Designing a nanobody against a YdeI/OmpD-associated protein

How does a binder grip a surface that mixes charge with greasy patches? This site, made mostly of strands and loops, sets acidic and basic side chains beside polar and aromatic ones, and any polar group that loses its water needs a new partner. The target is a Bacteroidota protein of the bacteriocin-protection, YdeI or OmpD-associated family, possibly a single domain of it. All structures and binding outcomes here come from computation, not measurement.

Target sequence: MDYIVKNEKLVIQHIPGNGAWTYQLIIPNTKDIKGKWGELKVSGTIDDYEIKHKNLGPMKNSDKKMALNSDIRKSINKSGGDVVSVTLFLEKQNKINDTDEILECFRDAEVLEIFDKIDKSEQKLILMNIKKVATEDQKTEKILKAIVKLEKLKT

Starting nanobody: QVQLVESGGGLVQAGGSLRLSCAVSGRTSDILSTGWFRQAPGKEREFVATILWIDDRALYADSVKGRFTISRDTAKNMVFLQMNSLKIEDTALYYCAVREFGSGGRLSDPSLYNYWGQGTQVTVSS

Modelled complex:
Amino acid sequence: MDYIVKNEKLVIQHIPGNGAWTYQLIIPNTKDIKGKWGELKVSGTIDDYEIKHKNLGPMKNSDKKMALNSDIRKSINKSGGDVVSVTLFLEKQNKINDTDEILECFRDAEVLEIFDKIDKSEQKLILMNIKKVATEDQKTEKILKAIVKLEKLKT
Amino acid sequence: QVQLVESGGGLVQAGGSLRLSCAVSGRTSDILSTGWFRQAPGKEREFVATILWIDDRALYADSVKGRFTISRDTAKNMVFLQMNSLKIEDTALYYCAVREFGSGGRLSDPSLYNYWGQGTQVTVSS
């Protein structure tokens, strides 16, 4: 197994209003790991919870990050500012397309249902705007903005 | 593909100690954790402790913290449960269980454990 971190103490970061990335971990020593969106999948444990097949978000010139969804946070009874013990390894890659990865982000942010209900032309425009950018940092920013827009439609 | 053999159960007075052993054999390459669960008559099977094979980190149920210690001999693929300060309510059939990678979810969830031993009886008397 290609361990990234092993029993590492990390602090849950809390970034209000950041959709699926409102709670995240910054994974040390990952700056130089290469991969596009959807290519960096990790499995392992966070405290007493097994994680499987989670994305490392690509970051230019910085350590990668991993979103902590509500199921994980509820199961370990921890939130922003709390310390967790983390063990992660890289999975062997099964390629998934950018559309499937974007939809997984929407599902994790609990906006996939509203995304499915808006006009098909608007769905395509949202996906196209995310896919057309040149860098992974720009893609991440566009995904987060799309999540905020979709969250507003739920009201 | 994984075989489990428990040993070390028996009768002990309250306040005493007992050490359970679990020999793990067969295909061990996919093991995430090896743990102990227990079942008293008329009760559901409950989590006691588990040890992760990746990093030897141990997790305990609240009812046994400070009294029980789980450990592993990696050379022999043996997992041990040292039970100290035993109470009458610790009386149960104790199972060793193995969990493989791939389920996701809580490490204390018995439904996510793939292989189970036959159990060893622990009886604590007053």

Residues are numbered sequentially along each chain, not by an antibody scheme. Every edit is in the nanobody, and each design is compared with the parent sequence, the best one up to that point.

1. Is the design with D55->T in CDR2 and F101->Y in CDR3 predicted to bind worse? No, better. Y101 keeps the phenylalanine's contacts with the target's M1 and F89, and its hydroxyl allows a hydrogen bond to Y3. T55 still rests against the target's N7 but gives up K6 and a hydrogen bond to T87. Either edit could supply the gain, and both enter the parent sequence.

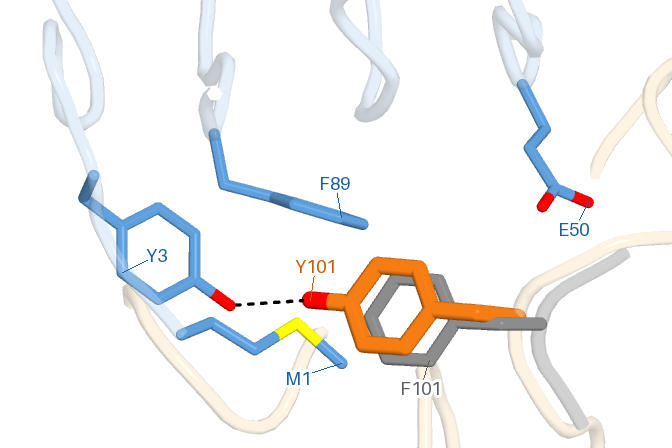
F101->Y near target M1, Y3, E50 and F89, with the old side chain gray, the new one orange and target residues blue. Only one of the repeated predictions is pictured each time, with dashes for its possible hydrogen bonds; some don't hold up in repeat predictions, and the text doesn't count them.

2. With L52->Y, I54->V, G102->I and S103->T, is predicted binding stronger or weaker? Much weaker, and the model cannot place this design reliably. In the parent, CDR2's L52 lies against the target's T45, and I54 against Y3 and K6. In CDR3, the G102 backbone hydrogen-bonds to the target's E50 and K52, which S103 only grazes. Added bulk may crowd these approaches, but the four edits cannot be separated.

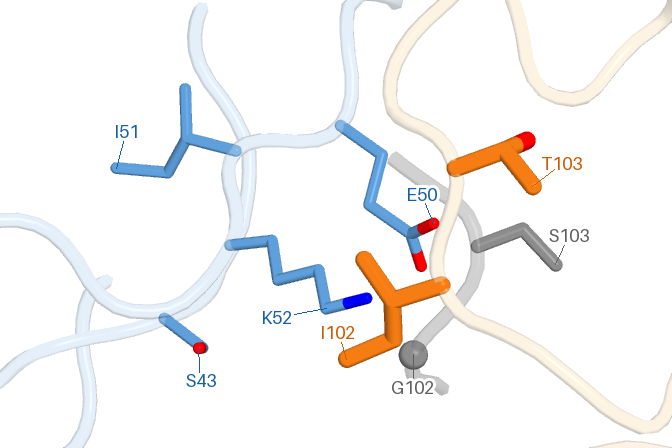
G102->I and S103->T near target S43, E50, I51 and K52.

3. Do S29->D and E100->D give tighter predicted binding than the parent sequence? No, less tight. Position 29 in CDR1 has no lasting target contact in either form, and position 100 in CDR3 only brushes the target's E50 with either acid. The contacts do not explain the loss.

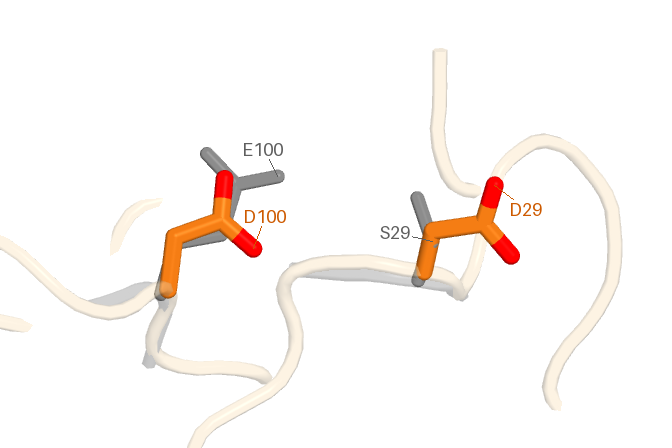
E100->D and S29->D, with no target residue close enough to be drawn.

4. What is the expected outcome of Y101->H with S103->N? Probably improved binding. H101 loses the hydrogen bond to the target's Y3 but keeps a ring against M1 and F89, which suggests that bond is dispensable. Position 103 moves from a glancing contact to a backbone hydrogen bond with the target's E50, while the binder's L52 loosens from T45. Both edits are carried forward, their separate effects unknown.

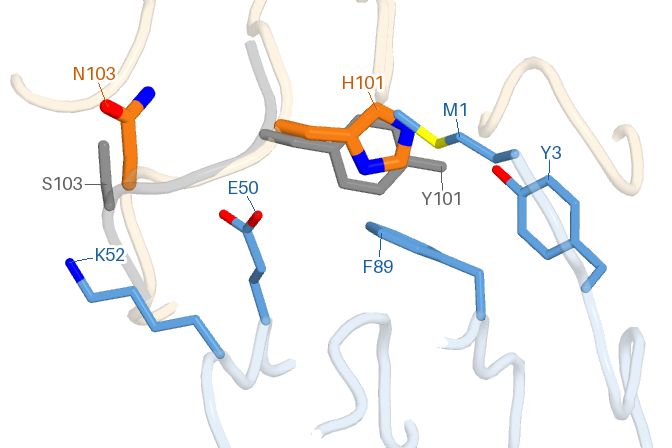
Y101->H and S103->N near target M1, Y3, E50, K52 and F89.

5. Is the design with G102->Y and L107->Y expected to bind worse? Yes, far worse, with no trustworthy bound structure. In the parent, L107 touches the target's T45 and D48 and pairs backbone to backbone with D48, while G102 bonds to E50 and K52. Large rings may not fit where CDR3 runs this close to the target.

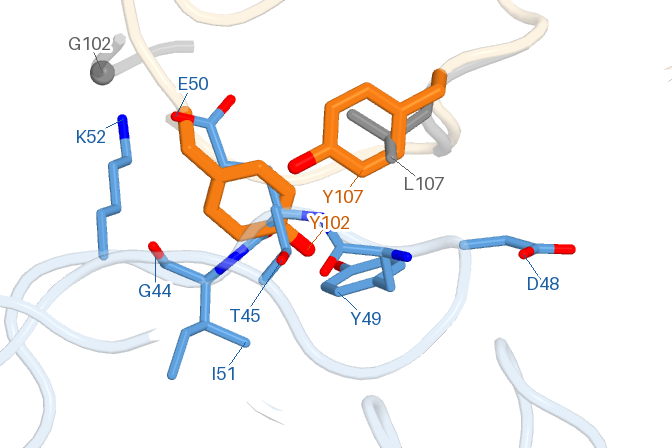
G102->Y and L107->Y, overlaid on the parent's pose, near target D48, Y49, E50 and K52.

6. Does T55->D make predicted binding stronger or weaker? Weaker. Threonine sits against the target's N7, whereas aspartate hardly reaches it and does not recover the starting design's hydrogen bond to T87. The binder's R57 also loses its packing against the target's D47. In this setting, the acid seems to give up contact without finding a partner.

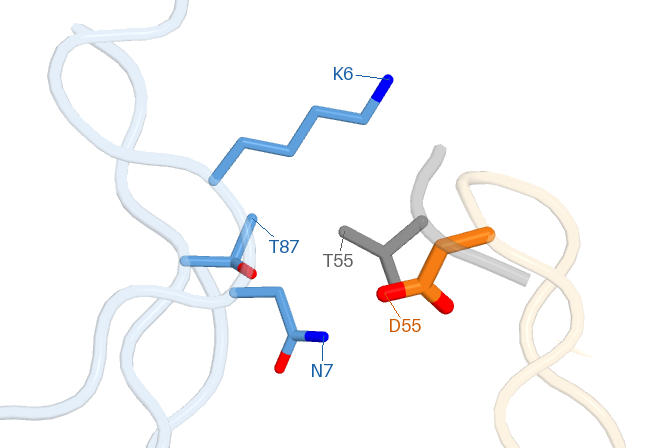
T55->D near target K6, N7 and T87.

7. Is the design with I54->M and T55->D predicted to bind more tightly than the parent sequence? No, much less tightly. M54 keeps the target's Y3 and exchanges K6 for T45 and T87. D55 shifts from N7 to K6, and the binder's R57 gains a hydrogen bond to T45. The drop is larger than with T55->D alone, and these contacts do not show why.

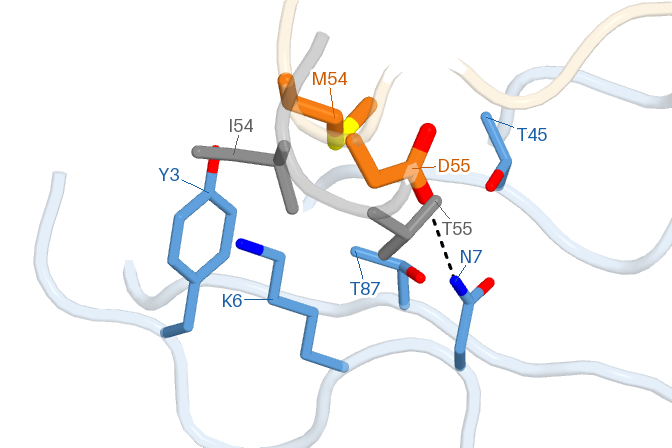
I54->M and T55->D near target Y3, K6, N7, T45 and T87.

8. What outcome is expected from L52->R, T55->D, H101->F and N103->S? Probably much diminished binding. R52 gains a hydrogen bond to the target's T45, but D55 only skims K6 and N7, F101 holds F89 without M1, and S103 lacks the backbone bond to E50. The binder's I54 also leaves K6, and R57 leaves D47. One new bond apparently cannot offset loosening in both loops.

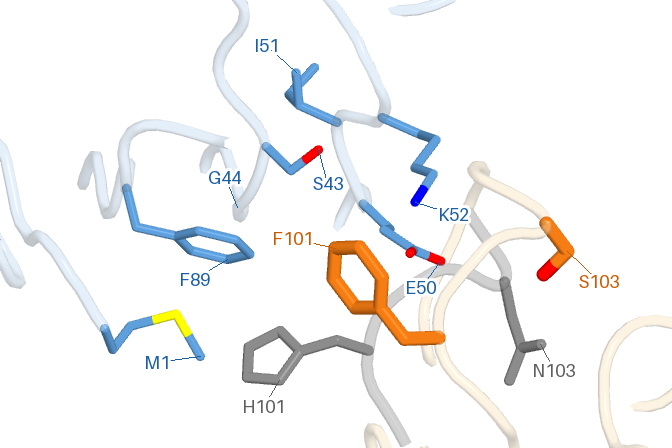
H101->F and N103->S near target M1, E50, K52 and F89.

9. Is the design with L52->N, T55->D, A58->T and N103->S predicted to bind worse? No, better. D55 now keeps the target's N7 and hydrogen-bonds to T87, and S103 preserves the backbone bond to E50. N52, like the leucine, grazes T45, and T58 adds a faint contact with D48. The binder's R57 trades its bond to the target's D47 backbone for a salt bridge with D48, and L32 reaches T45, though I54 loses K6 and R106 loses a bond to S75. Aspartate at 55 thus seems to depend on its surroundings. All four edits join the parent sequence, with none individually credited.

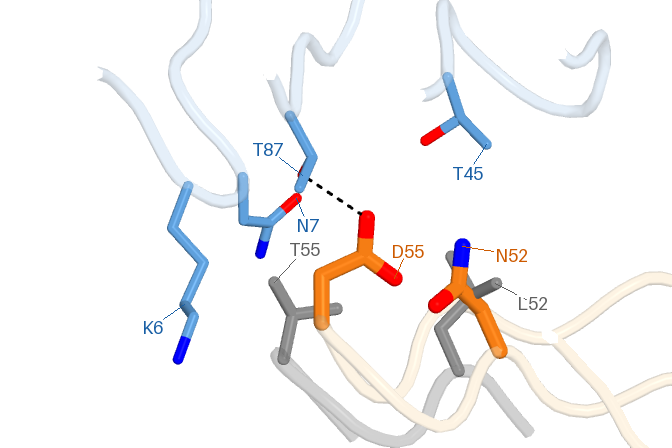
T55->D and L52->N near target K6, N7, T45 and T87.

10. With R99->Y and G105->Y in CDR3, is predicted binding stronger or weaker? Far weaker, and no dependable pose emerges. Both original residues hold the target's E50, R99 through a salt bridge and G105 backbone to backbone. Tyrosine removes the positive charge at 99 and may crowd the backbone pairing at 105, and either could account for the loss.

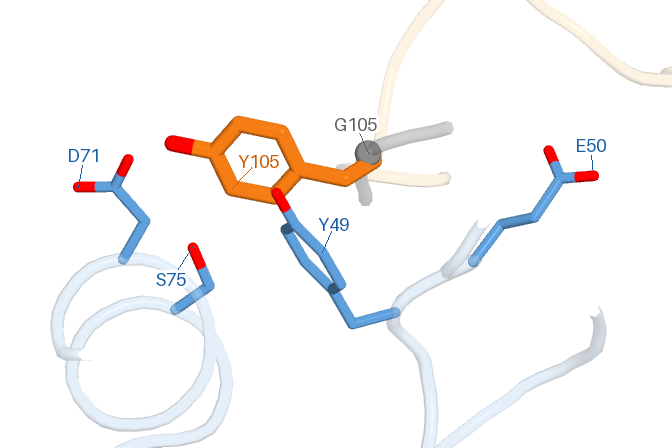
G105->Y, overlaid on the parent's pose, near target Y49, E50, D71 and S75.

11. Do T58->N and L107->S give tighter predicted binding than the parent sequence? No, far less tight, and the pose becomes uncertain. T58 has only a slight contact with the target's D48, whereas L107 both lies against it and bonds to its backbone. Losing leucine's nonpolar bulk is the likelier cause, though this design does not isolate it.

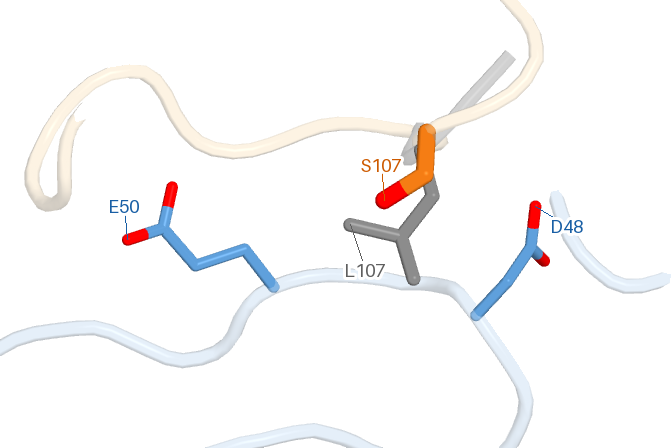
L107->S near target D48 and E50.

12. What is the expected outcome of I54->M? Probably improved binding. Isoleucine touches the target's Y3 and T87. The longer, more flexible methionine keeps both and adds G44, T45, F89 and a backbone hydrogen bond to K6. The binder's N52 now bonds to T45 and R57 reaches N7, while L32 leaves T45. Methionine appears to fill this patch more fully, and it is carried forward. Design 7 also has M54 and D55 but differs at 52, 58 and 103, so the benefit seems to depend on those residues.

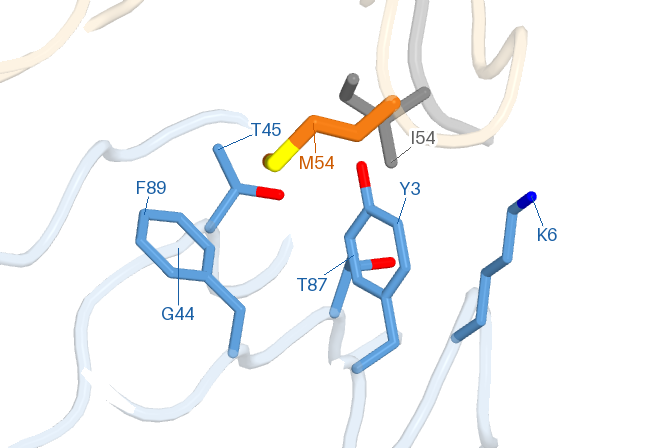
I54->M near target Y3, K6, G44, T45, T87 and F89.

13. Is the L32->N design expected to bind worse? Yes, much worse, with no reliable placement on the target. L32 in CDR1 rests against the target's E50. Asparagine is similar in size but polar, so leucine's nonpolar surface probably matters, whether by covering E50 or by supporting the binder's own loops.

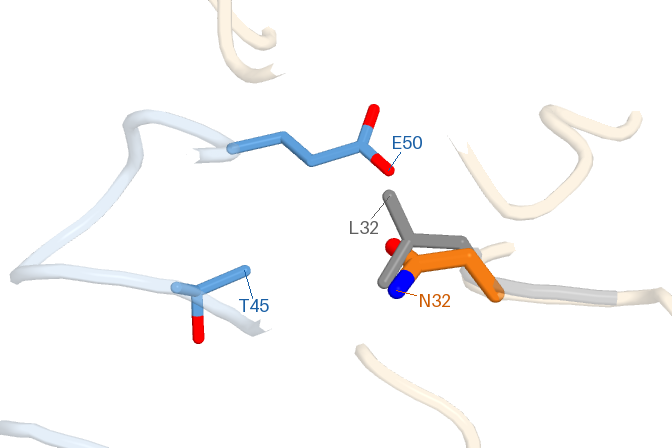
L32->N, overlaid on the parent's pose, near target T45 and E50.

14. Does G102->I make predicted binding stronger or weaker? Much weaker, with no convincing pose, and here the edit acts alone. Glycine bonds to the target's E50 and K52 through its backbone. A branched side chain probably obstructs that approach or disfavors the loop shape it needs, which could also explain design 2.

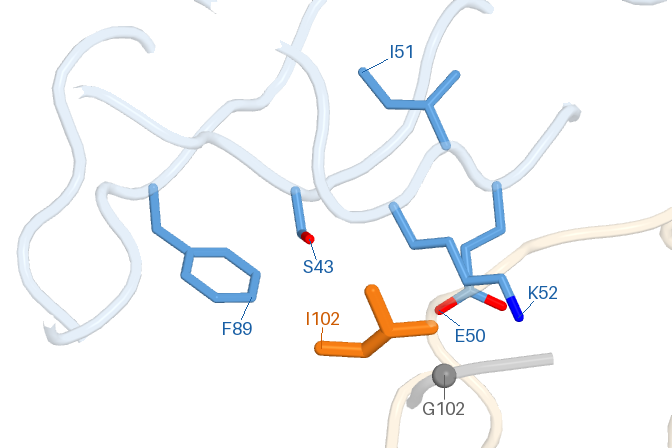
G102->I, overlaid on the parent's pose, near target E50, I51, K52 and F89.

15. Is the design with L59->G and G102->A predicted to bind more tightly than the parent sequence? No, far less tightly, again without a credible pose. L59->G strips away a CDR2 side chain that lies against the target's D48, and G102->A adds a methyl beside E50 and K52. Even alanine may be too large there, but the missing leucine could equally be responsible.

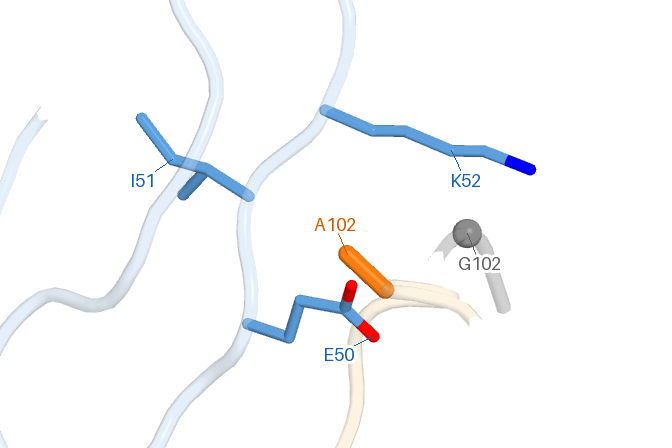
G102->A, overlaid on the parent's pose, near target E50, I51 and K52.

The best overall is design 12, which differs from the start by L52->N, I54->M, A58->T and F101->H. It is predicted to bind far better than the starting nanobody, with moderate confidence in the modelled interface.

Final sequence: QVQLVESGGGLVQAGGSLRLSCAVSGRTSDILSTGWFRQAPGKEREFVATINWMDDRTLYADSVKGRFTISRDTAKNMVFLQMNSLKIEDTALYYCAVREHGSGGRLSDPSLYNYWGQGTQVTVSS

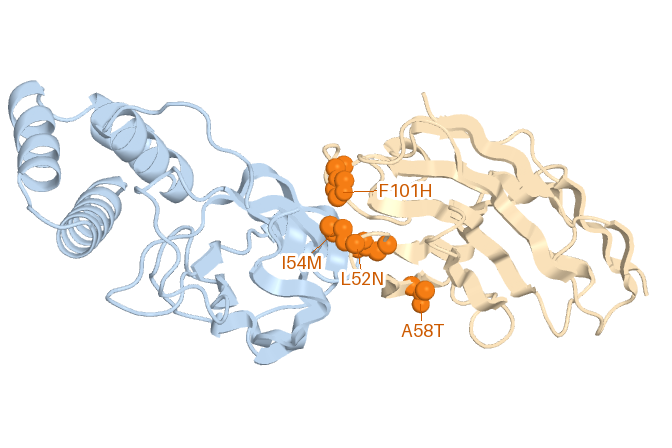
The final complex, with the target pale blue, the binder pale orange and side chains that differ from the start as orange spheres.

What does this target want from a binder? The predictions favor a CDR3 whose backbone, at positions 102 to 105 and 107, bonds closely to the target's D48, E50 and K52. Glycine at 102 and leucine at 32 have direct support from single edits. Arginine at 99 to pair with E50, glycine at 105, and leucines at 59 and 107 against D48 also look worth keeping, though they change only alongside other edits. Position 101 suits a ring, histidine in the best design, that covers the target's M1 and F89.

In CDR2, the predictions favor methionine at 54 across the target's Y3, T45, T87 and F89, provided N52, T58 and S103 accompany it. Aspartate at 55 fares best when it can bond to T87, and the binder's R57 supplies a positive charge for D48. The edits to avoid are those that add bulk at the CDR3 glycines, replace the contacting leucines with small or polar residues, or remove the charge facing E50.